The target is a HEPN domain-containing protein, and the binder is an antibody Fv.

Target sequence: MPEDLEKAQVMFKLTRKGNWNACYDRLEHFKRFKNLDLIIKDLVKIRWVILHKKPTYQAISLNSQYKKEIIEFIELNMPHLKGILK

Starting design: VH: QVQLQESGPGLVKPSQTLSLTCSFSGFSLSSSYYRYGWIRQPSGKGLEWLAHIDYADDKRYNPSLKSRLTISKDTSKNQVSLKITSVTAADTAVYFCARGPGSTQLFESWGQGTLVTVSS VL: DIQMTQSTSSLSASVGDRVTITCRASQSISTNLNWYQQKPGKAVKLLIYWASFLESGVPSRFSGSGSGTDYTLTISSLQQEDFATYFCQQVLSQPVTFGQGTKLEIK

In silico complex, binder last:
């Protein structure tokens, strides 16, 4: 439950910035999430998040193949966002 | 730690219905975003995917067997079940249940398997 | 249907050896490939997902690589507990299909 809320919040932040597929954002911008490493591992495993490994940093983006599932998960865990996300 | 345990009849006569149950411990089937599958392995042969059911009751079947298969989930008993109608000797196999993420067909946790023999 | 072929059905090696097991898909599967370990009487164990990601609790001597149609599982220094059968699985499309397995025997 708490991890589900953090997962939704990470993905919501990515949706707000339009970070899909090759349009990634650096992990340093997600430092406030205390379970970030576990969250990314879980989301990569289900293929909702793409991990981009660069020589001096790592970055993440959303996988547009699962956009419907991602939006539904965000809305489930952050109900005030229902009907707002595209 | 999630554990899966298959339960089945051991021996089934041809033309009967084979019923299998997968019981979960350390995990609740009421959890969202998981998928539960059945895979079988005839002796000395490869693995064959049979069916899966997800947290939202979406059901998928192997097309080669679809007319004979029924998968179901009972959240109150914490069990996933598979029925195979009109069995023949070709249905003799070890039957595994497995769980994975609901958005993919990855199976991250498996049971130990239960042998079912179809014989007269 | 996507067919998965493991050209080697059985392989013998010694403890400490580097072992490579291969899997070929009948069409490109874009890293939608997983590796499993099967030991007699034991639950099947996930080793590698999405061609190259190591599952939690799996020793780092296991690694996966490949793209398109050709994929490999590598054990960098074979241990006695690695005696098992190894299966690849494609998950690009239904029906989900598995390779026929490669049995690894330790000399």
């Amino acid at each position: 439950m708490p991890e589900d809320l953090e997962k939704a919040q990470v993905m919501f932040k990515l949706t707000r910035k339009g970070n899909w597929n090759a349009c990634y954002d650096r992990l340093e911008h997600f430092k406030r999430f205390k379970n970030l490493d576990l969250i990314i591992k879980d989301l990569v495993k289900i293929r909702w998040v793409i991990l981009h490994k660069k020589p001096t940093y790592q970055a993440i983006s959303l996988n547009s193949q699962y956009k419907k599932e991602i939006i539904e998960f965000i809305e489930l865990n952050m109900p005030h966002l229902k009907g707002i996300l595209k | 730690q999630v554990q899966l345990q298959e339960s089945g009849p051991g021996l089934v006569k041809p033309s009967q219905t084979l019923s299998l149950t997968c019981s979960f411990s350390g995990f609740s089937l009421s959890s969202s975003y998981y998928r539960y599958g059945w895979i079988r392995q005839p002796s000395g042969k490869g693995l064959e995917w049979l069916a899966h059911i997800d947290y939202a009751d979406d059901k998928r079947y192997n097309p080669s067997l679809k007319s004979r298969l029924t998968i179901s989930k009972d959240t109150s008993k914490n069990q996933v079940s598979l029925k195979i109608t009109s069995v023949t000797a070709a249905d003799t196999a070890v039957y595994f249940c497995a769980r994975g993420p609901g958005s993919t067909q990855l199976f991250e946790s498996w049971g130990q398997g239960t042998l079912v023999t179809v014989s007269s | 249907d996507i067919q998965m072929t493991q050209s080697t059905s059985s392989l013998s090696a010694s403890v400490g050896d580097r072992v490579t097991i291969t899997c070929r898909a009948s069409q490109s599967i874009s890293t939608n490939l997983n590796w499993y370990q099967q030991k007699p009487g034991k639950a099947v164990k996930l080793l590698i997902y999405w061609a190259s990601f190591l599952e939690s609790g799996v020793p780092s001597r296991f690694s996966g690589s490949g793209s398109g149609t050709d994929y490999t599982l590598t054990i960098s220094s074979l241990q006695q507990e690695d005696f098992a059968t190894y299966f690849c699985q494609q998950v690009l499309s239904q029906p989900v299909t598995f390779g026929q397995g490669t049995k690894l025997e330790i000399k």

The site centres on a helix bearing Lys41, Val44, Lys45 and Ile46, continues into a loop with Arg47 and Trp48, and reaches another helical stretch around Phe73. Binder residues are labelled HC (heavy chain) or LC (light chain) and numbered sequentially along each chain; unlabelled residues belong to the target. All structures and binding outcomes here are computed, not measured. Each variant is built on and compared with the reference, the best design so far.

Q: Would you keep the LC Trp50→Asp variant or drop it?

A: Drop it; predicted binding suffers. In CDR-L2, LC Trp50 hydrogen-bonds to the backbone of Val44 and Lys45 and lies against Lys45 and Arg47. The variant cannot be placed reliably on the target, suggesting that a negative charge is no replacement for the broad ring, even beside two basic residues.

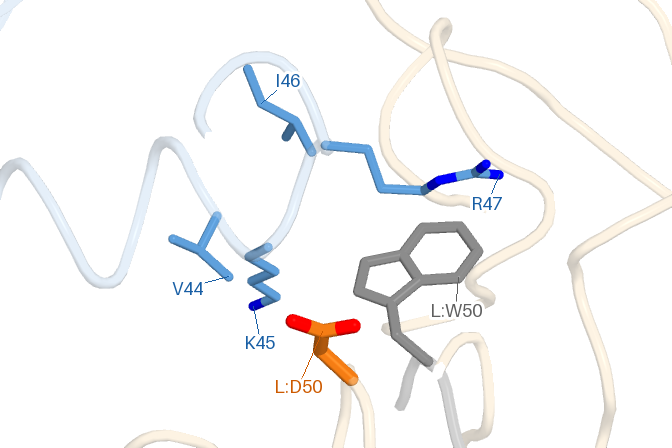
LC Trp50→Asp beside Val44, Lys45, Ile46 and Arg47, with the old side chain gray, the new one orange and target residues blue. In every panel, a dashed line is a polar contact in that particular model; some don't hold up in repeat predictions, and the text doesn't count them.

Q: How do HC Ala56→Ser, HC Glu108→Asp, LC Gln94→Asn and LC Val96→Pro together change affinity?

A: They are predicted to raise it, and this variant becomes the reference. Only HC 108, in CDR-H3, touches the target steadily, and both acids rest against Lys45 and form a salt bridge with it. The contacts do not explain the gain, and no single substitution can be credited.

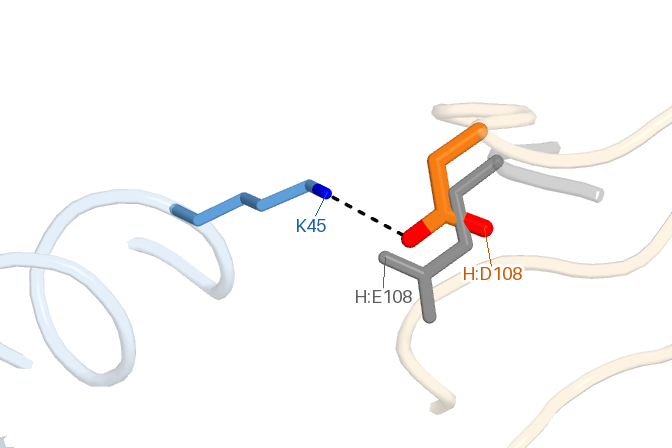
HC Glu108→Asp beside Lys45.

Q: Could LC Asn32→Leu give the binder a tighter hold?

A: No, the modelled hold is looser. This CDR-L1 position trades a hydrogen bond to Arg47 for nonpolar contact, and neighbouring LC Thr31 loses a hydrogen bond to Arg47 too. The arginine appears to prefer a polar partner at LC 32.

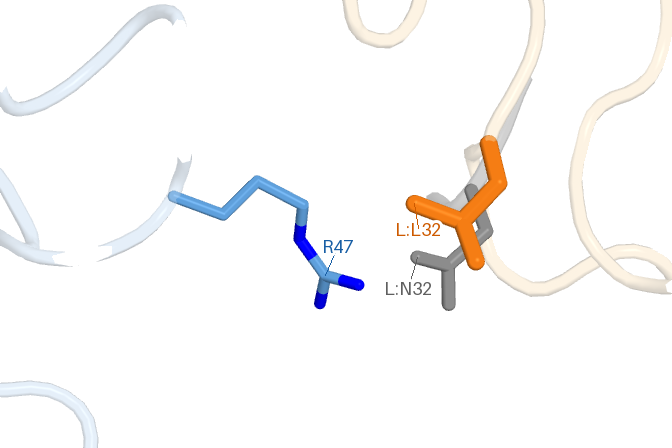
LC Asn32→Leu next to Arg47.

Q: What is the expected binding outcome of LC Ser56→Glu?

A: Binding is probably about the same, so the reference stays. In CDR-L2, a hydrogen bond to Lys41 becomes a salt bridge. The cost of drawing two charges away from water may cancel their attraction.

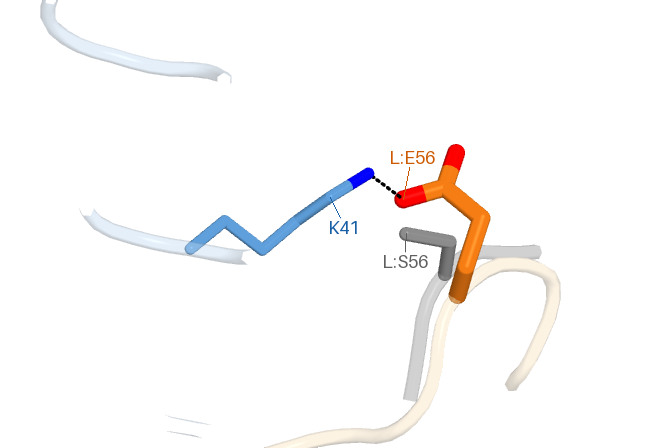
LC Ser56→Glu next to Lys41.

Q: With HC Thr104→Tyr, HC Leu106→Asp, LC Tyr49→Trp and LC Trp50→Arg, in which direction does binding move?

A: Sharply downward, in the prediction. In the reference, HC Thr104 touches Ile46, while HC Leu106, LC Tyr49 and LC Trp50 surround Lys45. No dependable binding arrangement emerges for the variant. New bulk and charge may disrupt this enclosure, though the four effects cannot be separated here.

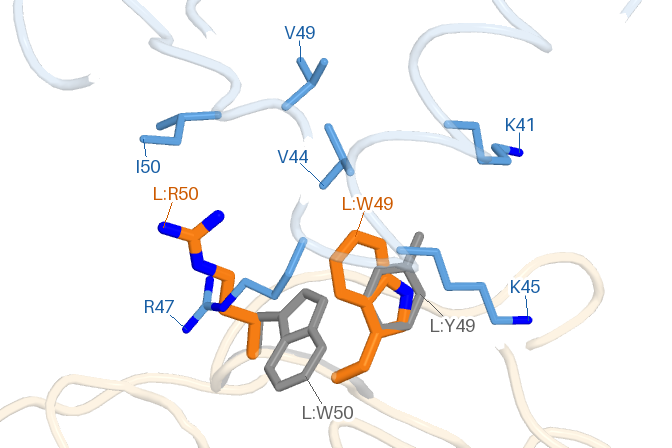
LC Trp50→Arg and LC Tyr49→Trp, overlaid on the reference pose near Lys41, Val44, Lys45 and Arg47.

Q: Would you keep or drop a variant with HC Tyr33→Val, HC Thr104→Val, LC Thr31→Ile and LC Glu55→Asp?

A: Drop it; computed binding suffers greatly. The original residues span the site: HC Tyr33 meets Trp48, Phe73 and Leu76, HC Thr104 meets Ile46, LC Thr31 hydrogen-bonds to Arg47, and LC Glu55 forms a salt bridge with Lys45. The variant's placement is uncertain, and the lost ring, lost hydroxyls or shorter acid could each contribute.

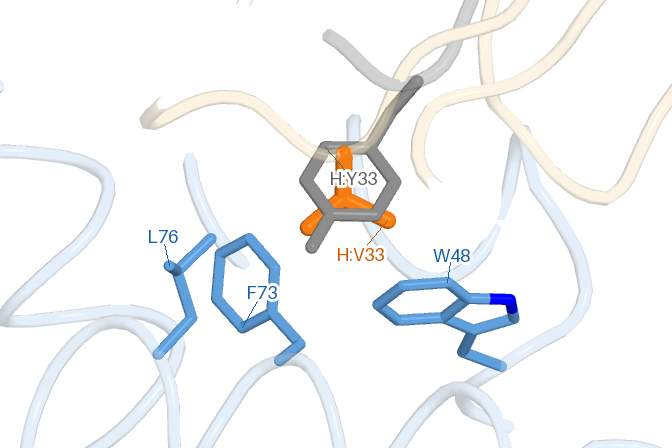
HC Tyr33→Val beside Trp48, Phe73 and Leu76.

Q: How do HC Leu106→Ile, LC Tyr49→Gly, LC Phe53→Asn and LC Glu55→Gly change affinity?

A: They are predicted to lower it greatly. Three of the replaced residues contact Lys45, and LC Phe53 covers Val44 and Leu51. Removing two rings and an acid plausibly strips away much of the surface that meets the helix, but there is no trustworthy model of the new contacts.

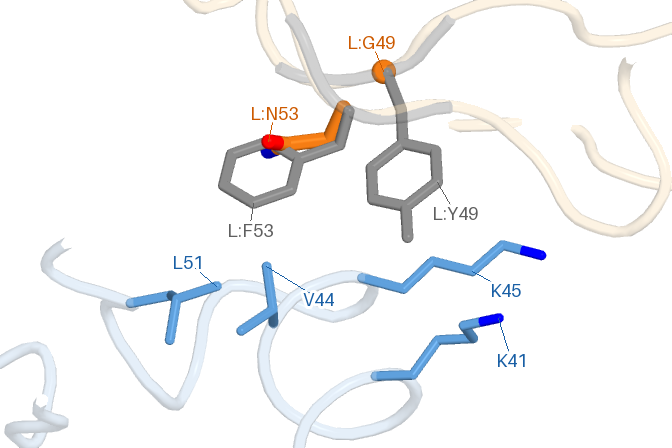
LC Phe53→Asn and LC Tyr49→Gly, overlaid on the reference pose near Lys41, Val44, Lys45 and Leu51.

Q: Could LC Glu55→Arg tighten the hold on the target?

A: No, the predicted hold is far looser. The CDR-L2 glutamate pairs with Lys45, whereas arginine would bring a like charge to it. Repulsion may be one reason the variant finds no convincing fit.

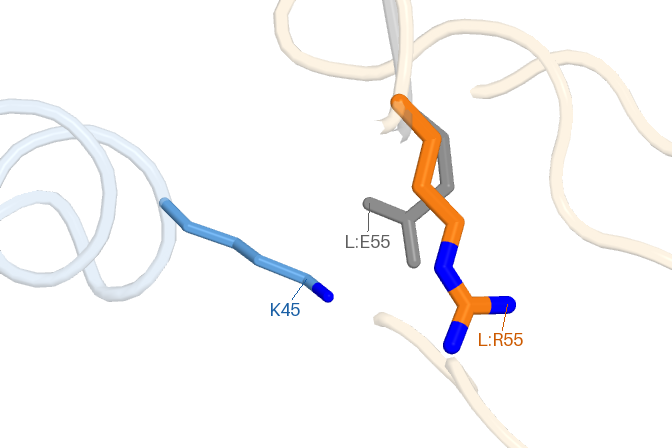
LC Glu55→Arg, overlaid on the reference pose beside Lys45.

Q: What is the expected binding outcome of LC Glu55→Trp?

A: Greatly diminished binding is expected. Tryptophan cannot form the salt bridge with Lys45, and the placement is again unreliable. Since a neutral residue also fails, repulsion cannot be the whole story. Losing the acid, adding bulk, or both would explain the two results.

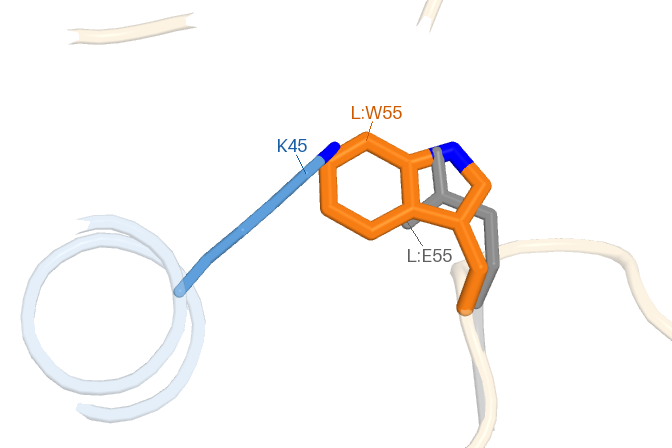
LC Glu55→Trp, overlaid on the reference pose beside Lys45.

Q: Which way does binding move with HC Ser103→Ala, HC Thr104→Ile, HC Leu106→Ile and LC Phe53→Leu?

A: Steeply downward, as modelled. HC Ser103 hydrogen-bonds to Trp48 and the Ile46 backbone, and the other three residues lie against Ile46, Lys45, Val44 and Leu51. The variant has no well-defined pose. These modest substitutions may together spoil a close fit, but none can be blamed alone.

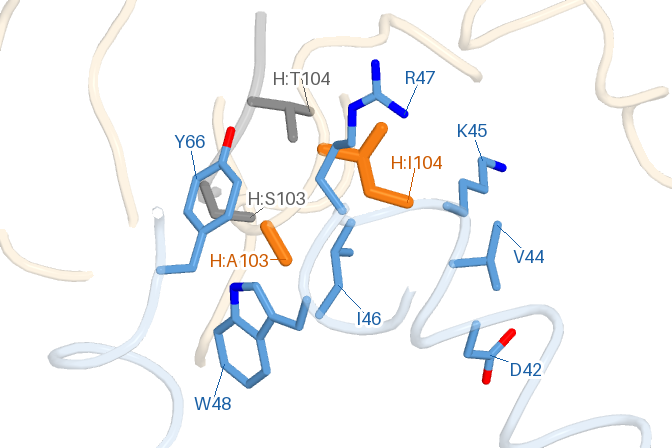
HC Ser103→Ala and HC Thr104→Ile, overlaid on the reference pose near Ile46, Arg47, Trp48 and Tyr66.

Q: Would you keep the HC Leu106→Asp variant or drop it?

A: Drop it; predicted binding suffers badly. This CDR-H3 leucine rests against Lys45, and with aspartate the complex cannot be modelled with confidence. Lys45 already pairs with HC Asp108 and LC Glu55, so a third acid probably crowds negative charges together while removing nonpolar cover from the lysine's carbon chain.

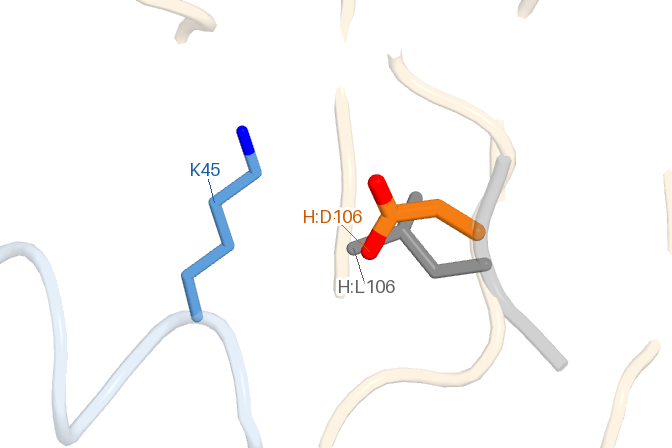
HC Leu106→Asp, overlaid on the reference pose beside Lys45.

Q: How does LC Tyr49→Phe change affinity for the target?

A: It is predicted to raise it greatly, and this variant becomes the reference. Without its hydroxyl, this framework ring still touches Lys45 and also reaches Lys41. The backbones of LC Leu54 and HC Ser103 gain hydrogen bonds to Lys41 and Tyr66 respectively, and HC Tyr33 meets Glu69.

In exchange, hydrogen bonds from LC Ser56 to Lys41 and LC Thr31 to Arg47 disappear, as does the contact of HC Thr104 with Ile46. A wholly nonpolar ring may sit better against the two lysines' carbon chains, letting the interface resettle.

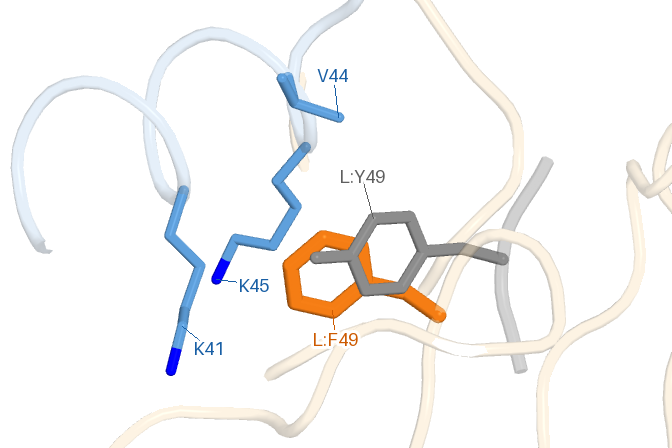
LC Tyr49→Phe beside Lys41, Val44 and Lys45.

Q: Could HC Arg35→Gly give the binder a tighter hold?

A: Yes, the computed hold is tighter, and the substitution joins the reference. Neither residue at this CDR-H1 position touches the target steadily. Elsewhere, HC Pro101 gains contact with Lys45 and HC Thr104 regains Ile46, while HC Ser103 loses its Tyr66 contacts and its bond to the Ile46 backbone. The effect seems indirect, perhaps through giving CDR-H3 room to shift.

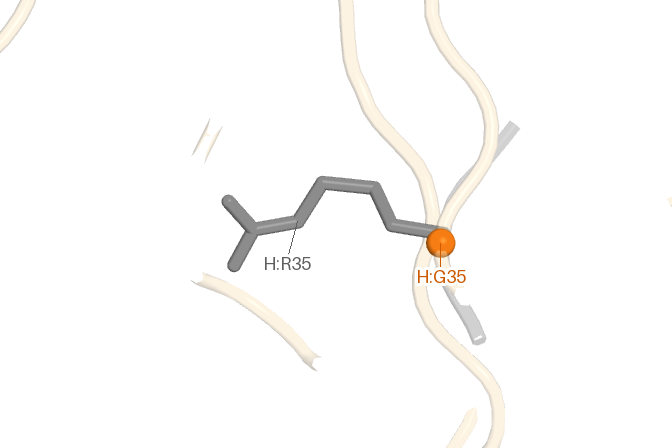
HC Arg35→Gly, with no target residue near enough to draw.

Q: What is the expected binding outcome of HC Pro101→Ala?

A: Little change is expected, so the reference keeps proline. Alanine at this CDR-H3 position retains the contact with Lys45 but gives up Ile46, while HC Tyr55 picks up Glu69. Either the lost contact is minor or the new one offsets it.

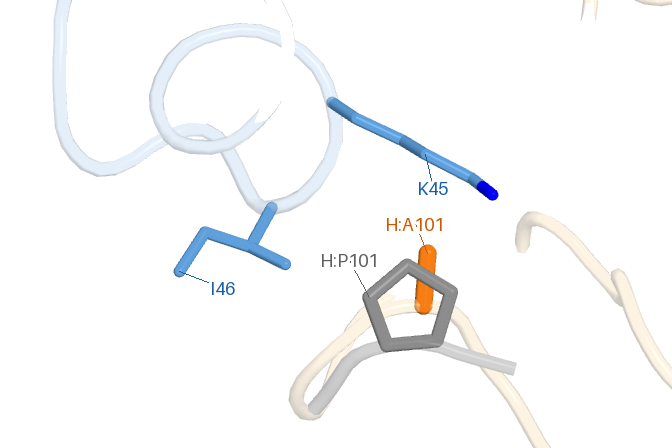
HC Pro101→Ala beside Lys45 and Ile46.

Q: For the HC Tyr33→Leu variant, in which direction does binding change?

A: Downward: predicted binding deteriorates. The CDR-H1 tyrosine lies against Trp48, Glu69 and Phe73, and leucine exchanges Glu69 for Ile46. Across the interface, LC Phe49 and LC Leu54 lose Lys41, although hydrogen bonds form from LC Ser30 and LC Thr31 to Arg47 and from LC Ser56 to Lys41. A ring probably suits the target's aromatic patch better.

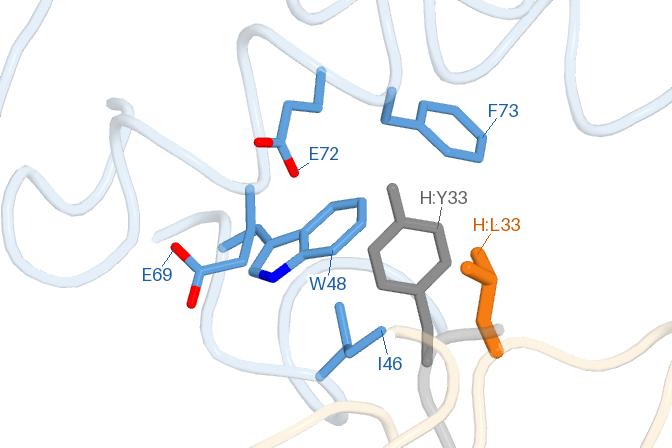
HC Tyr33→Leu among Ile46, Trp48, Glu69, Glu72 and Phe73.

Q: Would you keep the HC Gly102→Asn variant or drop it?

A: Drop it; modelled binding suffers. Both residues only graze Ile46. HC Ser31 and HC Ser32 gain hydrogen bonds to Asp4, and the latter meets Phe73, but HC Tyr33 leaves Trp48 and HC Asp108 no longer lies against Lys45. Glycine may allow a CDR-H3 shape that supports those central contacts.

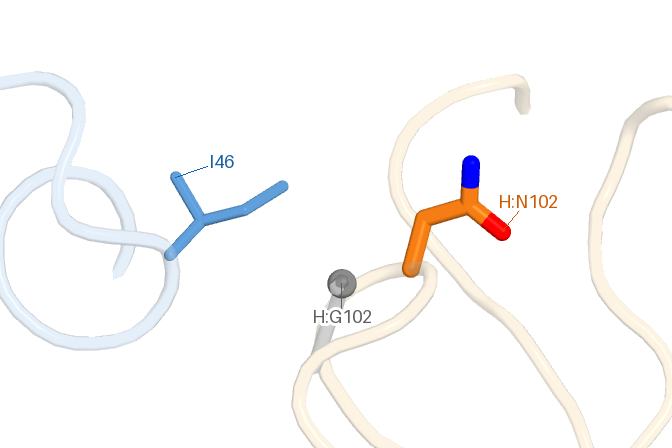
HC Gly102→Asn next to Ile46.

The best design carries HC Arg35→Gly, HC Ala56→Ser, HC Glu108→Asp, LC Tyr49→Phe, LC Gln94→Asn and LC Val96→Pro. It is predicted to bind far better than the starting design, and its interface is modelled with confidence.

Final design: VH: QVQLQESGPGLVKPSQTLSLTCSFSGFSLSSSYYGYGWIRQPSGKGLEWLAHIDYSDDKRYNPSLKSRLTISKDTSKNQVSLKITSVTAADTAVYFCARGPGSTQLFDSWGQGTLVTVSS VL: DIQMTQSTSSLSASVGDRVTITCRASQSISTNLNWYQQKPGKAVKLLIFWASFLESGVPSRFSGSGSGTDYTLTISSLQQEDFATYFCQQVLSNPPTFGQGTKLEIK

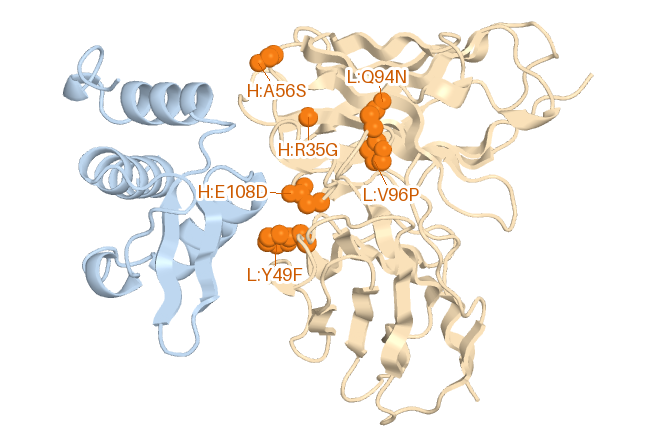
The whole final complex, with the target pale blue, the binder pale orange and side chains that differ from the start shown as orange spheres.

The predictions favor a binder that encloses Lys45, with acids at LC 55 and HC 108 for its charge, and LC Phe49, LC Trp50 and HC Leu106 around its carbon chain. Phenylalanine is preferred to tyrosine at LC 49, where it also reaches Lys41. Around this core, they favor a hydrogen-bonding partner for Arg47 at LC 32, an aromatic ring at HC 33 against Trp48 and Phe73, and glycine at HC 35 and HC 102. LC Phe53 and HC Thr104 add contact, though neither is tested alone, while LC 56 tolerates glutamate and HC 101 tolerates alanine.

The predictions argue against bulky or basic replacements for LC Glu55, and against trading LC Trp50 or HC Leu106 for an acid simply because the site is positively charged.